# Reading a minibinder's interface with NrdR

The target is the transcriptional repressor NrdR from an Actinomycetes bacterium.

Target sequence: MHRFTTFERMDEVPLMITKTKGTRESFDRGKLISGVMAAAKGRPIDDDAVNALADSVEEELRLGGGGDVPSTRVGLAVLDRLRELDEVAYMRFASVYKNFDGAQDFQREAALLDKSPVS

Starting binder: NKKKKKIKKILKKIVLLIELMIWFIKNKIAKVLKKGPSPEELKKFIEQIKRIIKQFIKKIKEKLRKLREALQQ

Backbone model:
Amino acid sequence: MHRFTTFERMDEVPLMITKTKGTRESFDRGKLISGVMAAAKGRPIDDDAVNALADSVEEELRLGGGGDVPSTRVGLAVLDRLRELDEVAYMRFASVYKNFDGAQDFQREAALLDKSPVS
Amino acid sequence: NKKKKKIKKILKKIVLLIELMIWFIKNKIAKVLKKGPSPEELKKFIEQIKRIIKQFIKKIKEKLRKLREALQQ
Repeated sequence: MHRFTTFERMDEVPLMITKTKGTRESFDRGKLISGVMAAAKGRPIDDDAVNALADSVEEELRLGGGGDVPSTRVGLAVLDRLRELDEVAYMRFASVYKNFDGAQDFQREAALLDKSPVS
Repeated sequence: NKKKKKIKKILKKIVLLIELMIWFIKNKIAKVLKKGPSPEELKKFIEQIKRIIKQFIKKIKEKLRKLREALQQ
């Protein structure tokens, strides 16, 4: 049985994340998974779902141009997937990623969920 | 029947607010404790937590008022 993988032919451009203040870091799949797992603690979300979410987010970011990606797009991509998986995990992740200060932030975010076509 | 559905919806929103408040505060406490705060930083942090709790309680009171109204009509 012969299989060819064009591994040497397909160079993946490093996915760089740019913060609002200009700091740059490479996309860290492990960091993303850790953040999602923390938000999903105690929720009916298994490891396979979290890994699939991470793969889907990375794919979206690469298709959207790759190279340099604003950090806000990473968080929004994760939130889009969490919205489909679990509302509580979504709200928890949003509170960390968007640096919520209080209850008004949660109210604002919940209103966005209610006005979605999915609701 | 639709009155009962409305009441359940409001109750679920109240439970969600309580869960989010507790999780949010626990997360902030864990982060502050890792930093090893000074007494002055801890005092400011306690005031921040008090403010956050007040805000959540206000939202919960609004939901409770709506619940009371739904039970009457």

Every structure here, and every gain, loss or tie, is computed rather than measured.

## Around target V96 and F106

Problem: Binder F56, on helix 2, packs against target A103 and F106. Does F56Y improve on the starting design, our reference?

Solution: No, it is a large predicted step backward, with no reliable pose. The added hydroxyl may suit this nonpolar patch poorly.

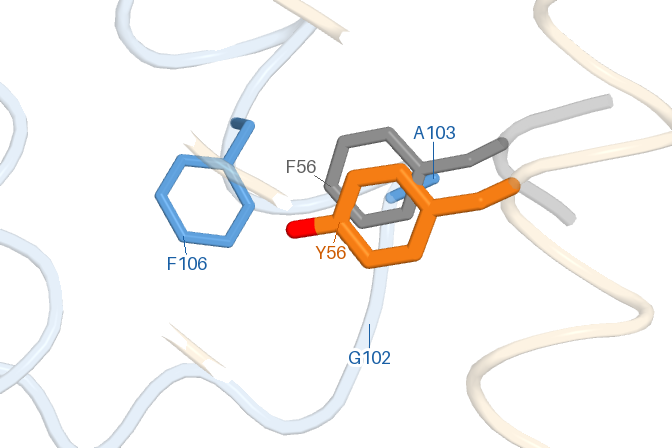
F56Y beside target A103 and F106, with the old side chain gray, the new one orange and target residues blue. Dashes in these pictures mark polar contacts in a single prediction; only those that persist from model to model count as bonds in the text.

Problem: Binder N27, on helix 1, grazes target V96. Should we prioritize N27Y?

Solution: Yes, predicted binding rises, and this mutant becomes the reference. Y27 packs on target V96, probably covering it better than a small amide can. Binder K28 and Q55 gain hydrogen bonds to the target's F100 backbone and Q104, respectively.

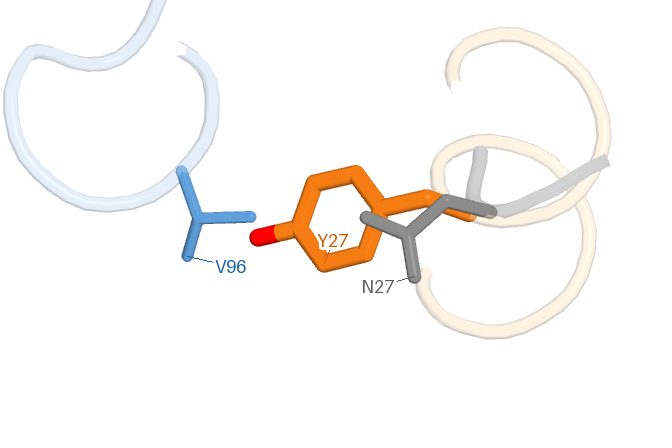
N27Y beside target V96.

Problem: On helix 1, binder F24 packs on target S95, F100, D101 and F106, and binder K28 bonds to the target's F100 backbone. Binder I52, on helix 2, skims target D101 and G102. Does the binder attach better after F24L, K28R and I52V?

Solution: No, it is predicted to attach far less well, and its placement is uncertain. Losing the F24 ring is a plausible cause, though no edit is isolated.

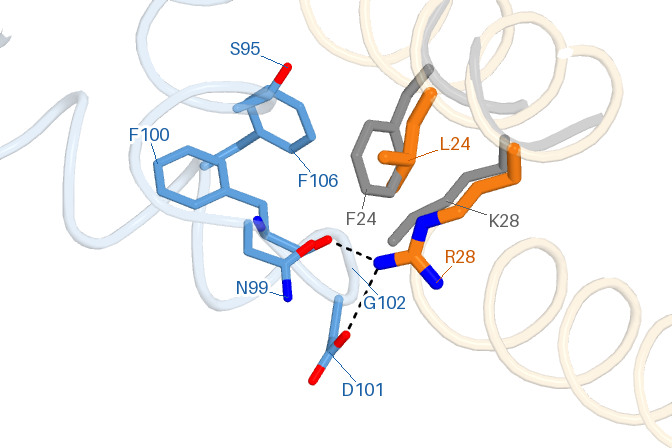
F24L and K28R near target S95, F100, D101 and F106.

Problem: Binder L20, on helix 1, rests against target M91 and F106. Say we engineer L20R: gain, loss or no real change?

Solution: A large predicted loss, with no dependable pose. A long, charged side chain probably fits badly in this greasy spot.

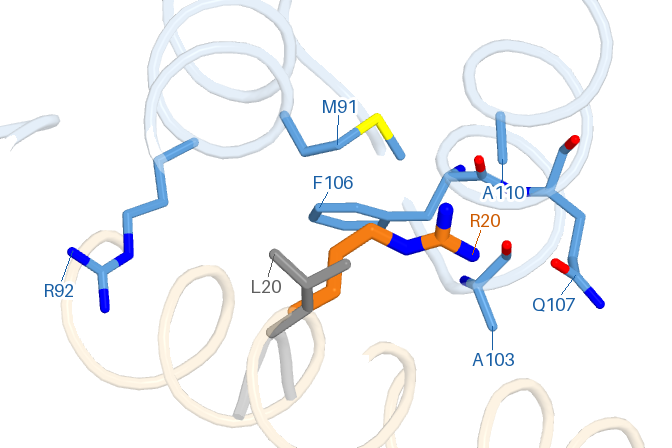
L20R, overlaid on the reference pose, near target M91 and F106.

Problem: Binder F24 meets target S95, F100, D101 and F106, while binder Q55, on helix 2, bonds to target Q104 and the A103 backbone. Would F24Y with Q55A destabilise the complex?

Solution: Yes, severely in the prediction, which settles on no pose. The hydroxyl may crowd the site, and alanine cannot make glutamine's side-chain bonds; either could matter.

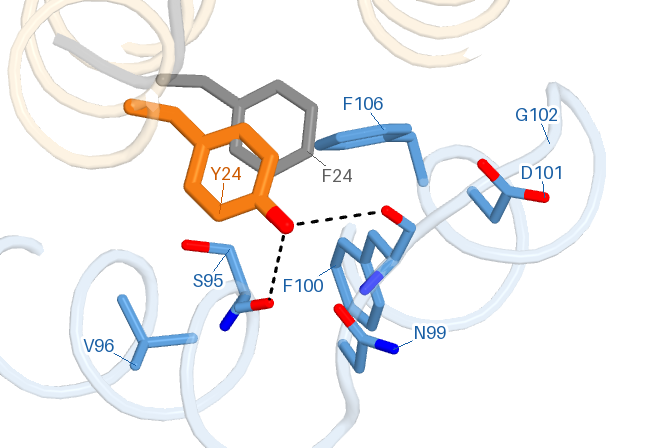
F24Y among target S95, F100, D101 and F106.

## Along the target helices and the loop between them

Problem: Binder L16, on helix 1, brushes target E87 and V88. Is L16S an improvement?

Solution: No, it is a predicted step backward. S16 only grazes target V88. Binder W23 gains a bond to the target's A38 backbone, but binder Q55 loses target Q104. Even this light contact seems to favor a nonpolar side chain.

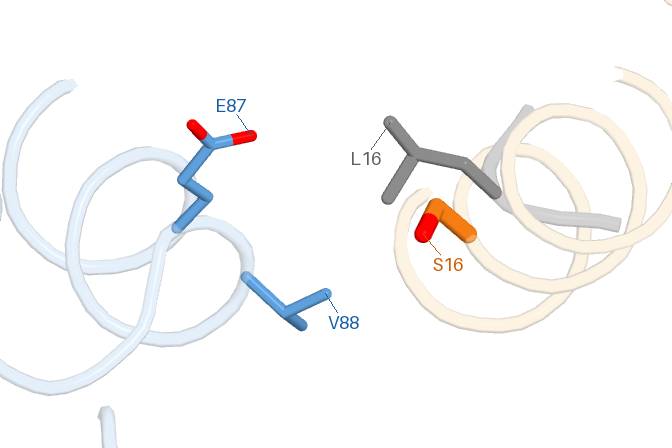
L16S beside target E87 and V88.

Problem: Binder F56 lies against target A103 and F106, while binder K63, further along helix 2, has no lasting contact. Should we prioritize F56Y with K63M?

Solution: No, predicted binding falls sharply and the pose is unresolved. F56Y did this alone, so K63M apparently offers no rescue.

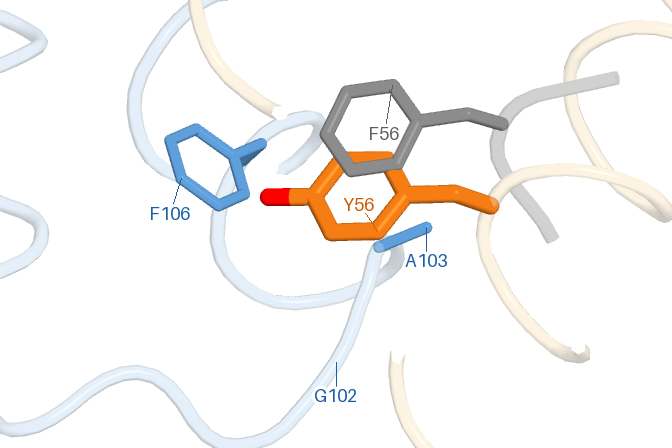
F56Y near target G102, A103 and F106.

Problem: Binder L20 touches target M91 and F106, and binder K28 bonds to the target's F100 backbone. Does L20F with K28N attach better?

Solution: No, far less well in the model. F20 additionally reaches target R92, S95 and F100, but N28 loses its bond. Binder W23 leaves target V96, and binder F24 leaves target F106. The bulkier ring may displace its neighbours, though K28N could also contribute.

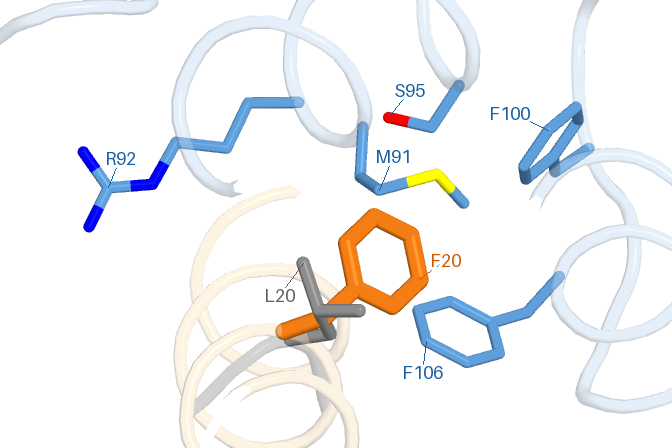
L20F among target M91, R92, S95, F100 and F106.

Problem: Binder W23, on helix 1, covers target R92 and V96, and binder K28 holds the target's F100 backbone. With W23M and K28F, do we get gain, loss or neither?

Solution: A steep predicted loss, without a trustworthy pose. A broad ring and a hydrogen-bond donor disappear together, so their effects cannot be separated.

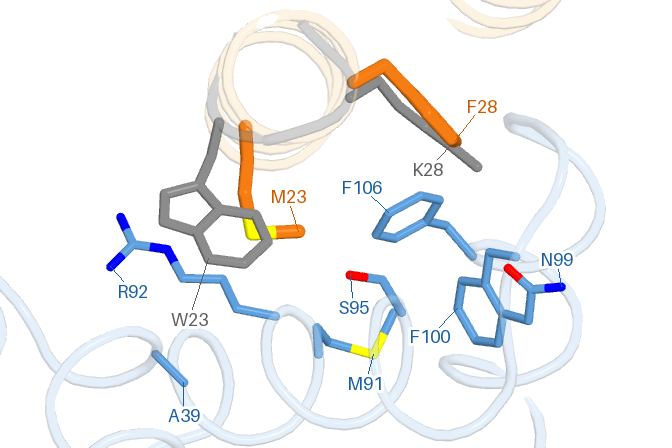
W23M and K28F, overlaid on the reference pose, near target R92, S95 and F100.

Problem: Binder L16 lightly touches target E87 and V88, and binder Q55 bonds to target Q104 and the A103 backbone. Would L16I with Q55E destabilise the complex?

Solution: No, the complex is predicted to be stabilised, and both edits join the reference. I16 packs on target V88. E55 keeps only the backbone bond, and binder R51 gains one to the target's D101 backbone. Closer packing and a carboxylate accepting a backbone NH may both help.

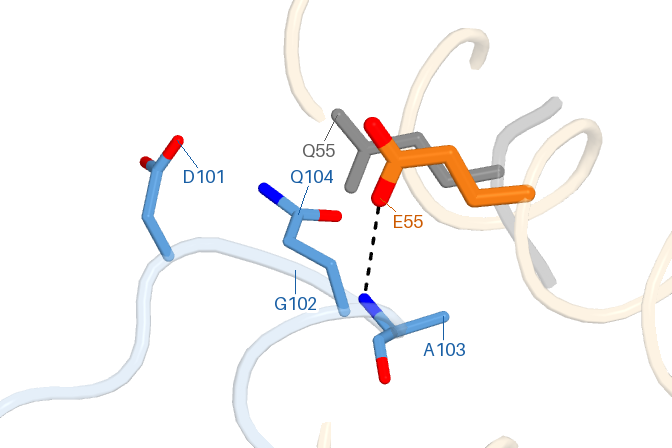
Q55E beside target D101, G102, A103 and Q104.

Problem: On helix 1, binder K5 has no lasting contact and binder E19 forms a salt bridge with target R43. Binder K59, on helix 2, packs on and bonds to target Q107. Do K5R, E19I and K59L improve on the reference?

Solution: Yes, a predicted improvement, and all three carry forward. R5 stays unengaged, I19 skims target R43, V88 and R92, and L59 packs on target A103 and Q107. Nonpolar coverage may outweigh the lost polar bonds, but no single edit can claim the gain.

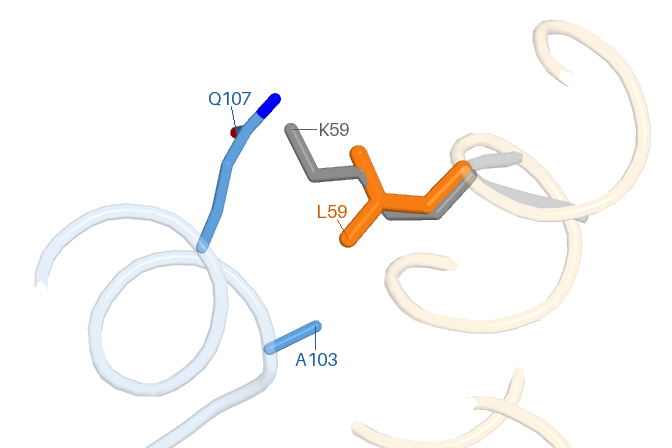
K59L beside target A103 and Q107.

## Target D101, A103 and their neighbours

Problem: Binder F24 packs on target S95, F100, D101 and F106, and binder F56 on target A103 and F106. Binder R51, on helix 2, holds target D101 by a salt bridge and a backbone bond. Should we prioritize F24W, R51K and F56Y together?

Solution: No, predicted binding drops steeply. W24 and K51 lose target D101, and binder K28 loses its backbone bond. Y56 keeps its partners, yet remains a suspect given its result alone.

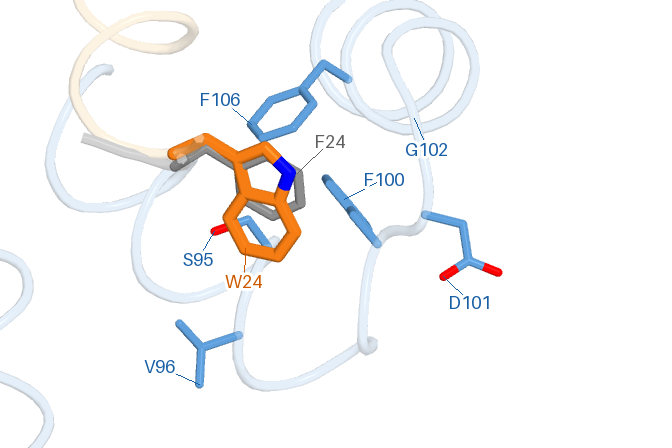
F24W among target S95, F100, D101 and F106.

Problem: Binder L20 meets target M91 and F106, binder E55 bonds to the target's A103 backbone, and binder L59 covers target A103 and Q107. Does the binder attach better with L20F, E55A and L59G?

Solution: No, its modelled attachment is much weaker. F20 adds target R92 and S95, while binder W23 again loses target V96, suggesting crowding. A55 merely packs on target A103, and G59 loses contact. Glycine may also loosen the helix.

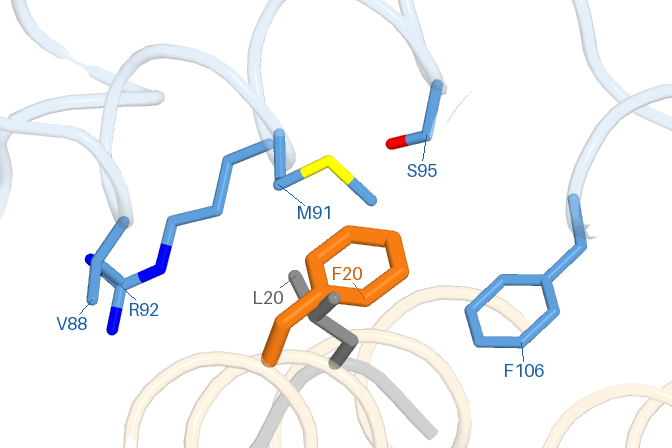
L20F near target M91, R92, S95 and F106.

Problem: Binder R51 bonds to both the side chain and backbone of target D101. Is R51K alone a gain, a loss or neither?

Solution: No real change is predicted, and the reference keeps R51. K51 makes no lasting contact, so those bonds apparently add little, perhaps because water competes for them. This edit probably did not drive the drop seen with F24W and F56Y.

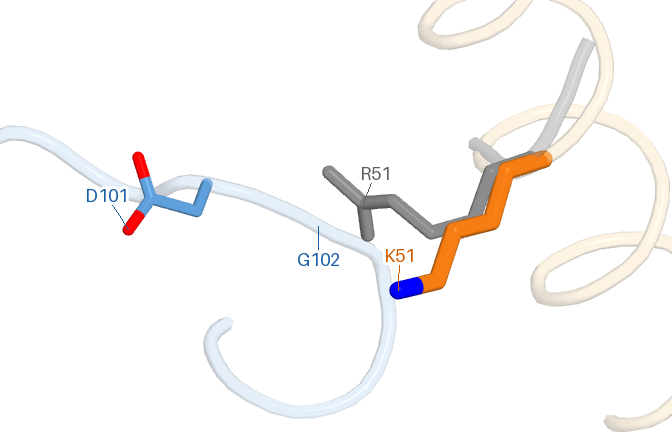
R51K beside target D101 and G102.

Problem: Binder Y27 covers target V96, binder E55 bonds to the target's A103 backbone, and binder F56 meets target A103 and F106. Would Y27D, E55N and F56L destabilise the complex?

Solution: Yes, the predicted destabilisation is large. D27 only brushes target V96, N55 disengages, and L56 keeps only target A103. Binder L17 and M21 now touch target A103, hinting that the binder shifts without its two rings.

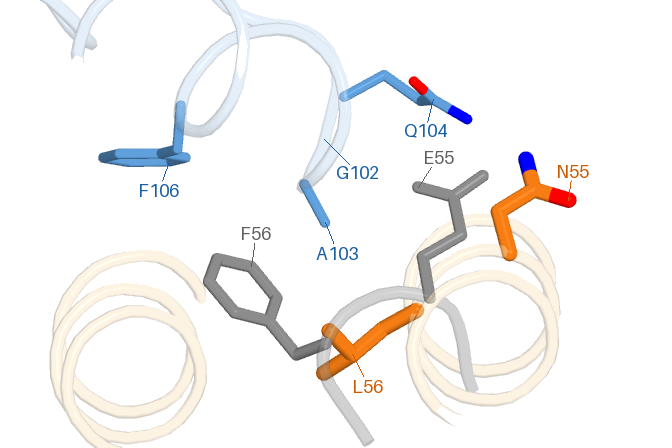
F56L and E55N near target A103, Q104 and F106.

Problem: Binder Y27 rests on target V96, binder K28 bonds to the target's F100 backbone, and binder L59 lies on target A103 and Q107. Are Y27F, K28D and L59M an improvement?

Solution: No, they are a big predicted step backward. F27 and M59 keep the same partners, while D28 loses contact. Aspartate cannot donate lysine's hydrogen bond and may repel target D101, making K28D the leading, though unproven, suspect.

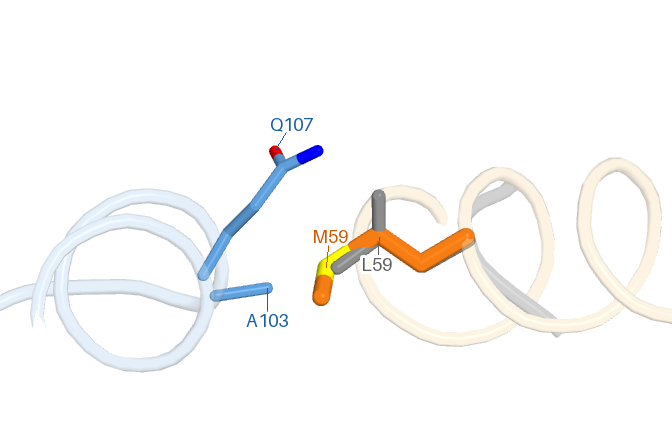
L59M beside target A103 and Q107.

Problem: Binder I16 packs on target E87 and V88, binder Y27 on target V96, and binder F56 on target A103 and F106. Should we prioritize I16H, Y27L and F56K?

Solution: No, predicted binding plunges and no convincing pose emerges. Placing lysine against a nonpolar patch is probably costly, but the other edits may contribute.

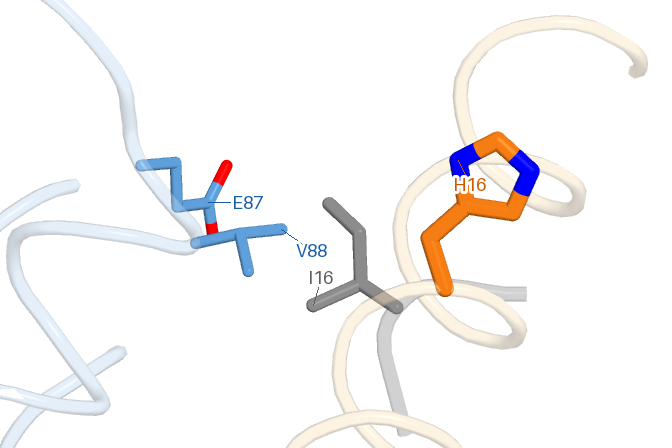
I16H, overlaid on the reference pose, beside target E87 and V88.

Problem: Binder I52 just grazes target D101 and G102. Does I52R attach better?

Solution: No, it is predicted to attach less well. R52 gains a salt bridge and a backbone bond with target D101, while binder R51 loses its own backbone bond there. The arginines may compete, but the contacts do not fully explain the decline.

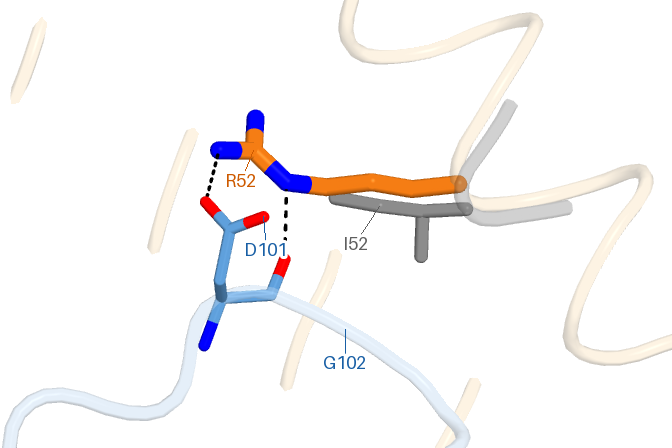
I52R beside target D101 and G102.

## The whole interface

The best design carries K5R, L16I, E19I, N27Y, Q55E and K59L. It is predicted to bind far better than the start, with a confidently modelled interface.

Its sequence: NKKKRKIKKILKKIVILIILMIWFIKYKIAKVLKKGPSPEELKKFIEQIKRIIKEFIKLIKEKLRKLREALQQ

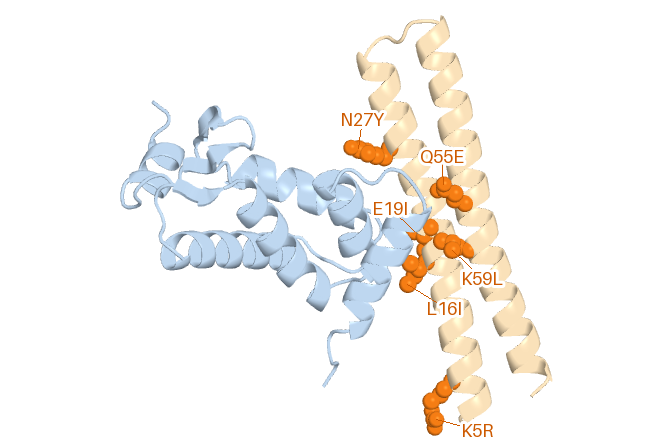
The whole complex, with the target pale blue, the binder pale orange and side chains that differ from the start as orange spheres.

The predictions favor a closely fitted nonpolar core: binder L20, F24 and F56 around target F106, with W23 and Y27 over target V96. They favor aliphatic side chains alongside it, with binder I16 on target V88 and binder L59 on target A103 and Q107. At the polar rim, they favor a donor such as binder K28 for the target's F100 backbone and an acceptor such as binder E55 for its A103 backbone. Several of these preferences rest on combined edits.

The predictions disfavor arginine at binder position 20, tyrosine at 56, serine at 16 and arginine at 52. Every mutant that replaced F24 or K28, or enlarged L20 to phenylalanine, also fared much worse, though always alongside other edits. A salt bridge to target D101 appears optional, and extra contacts alone are no sign of better predicted binding.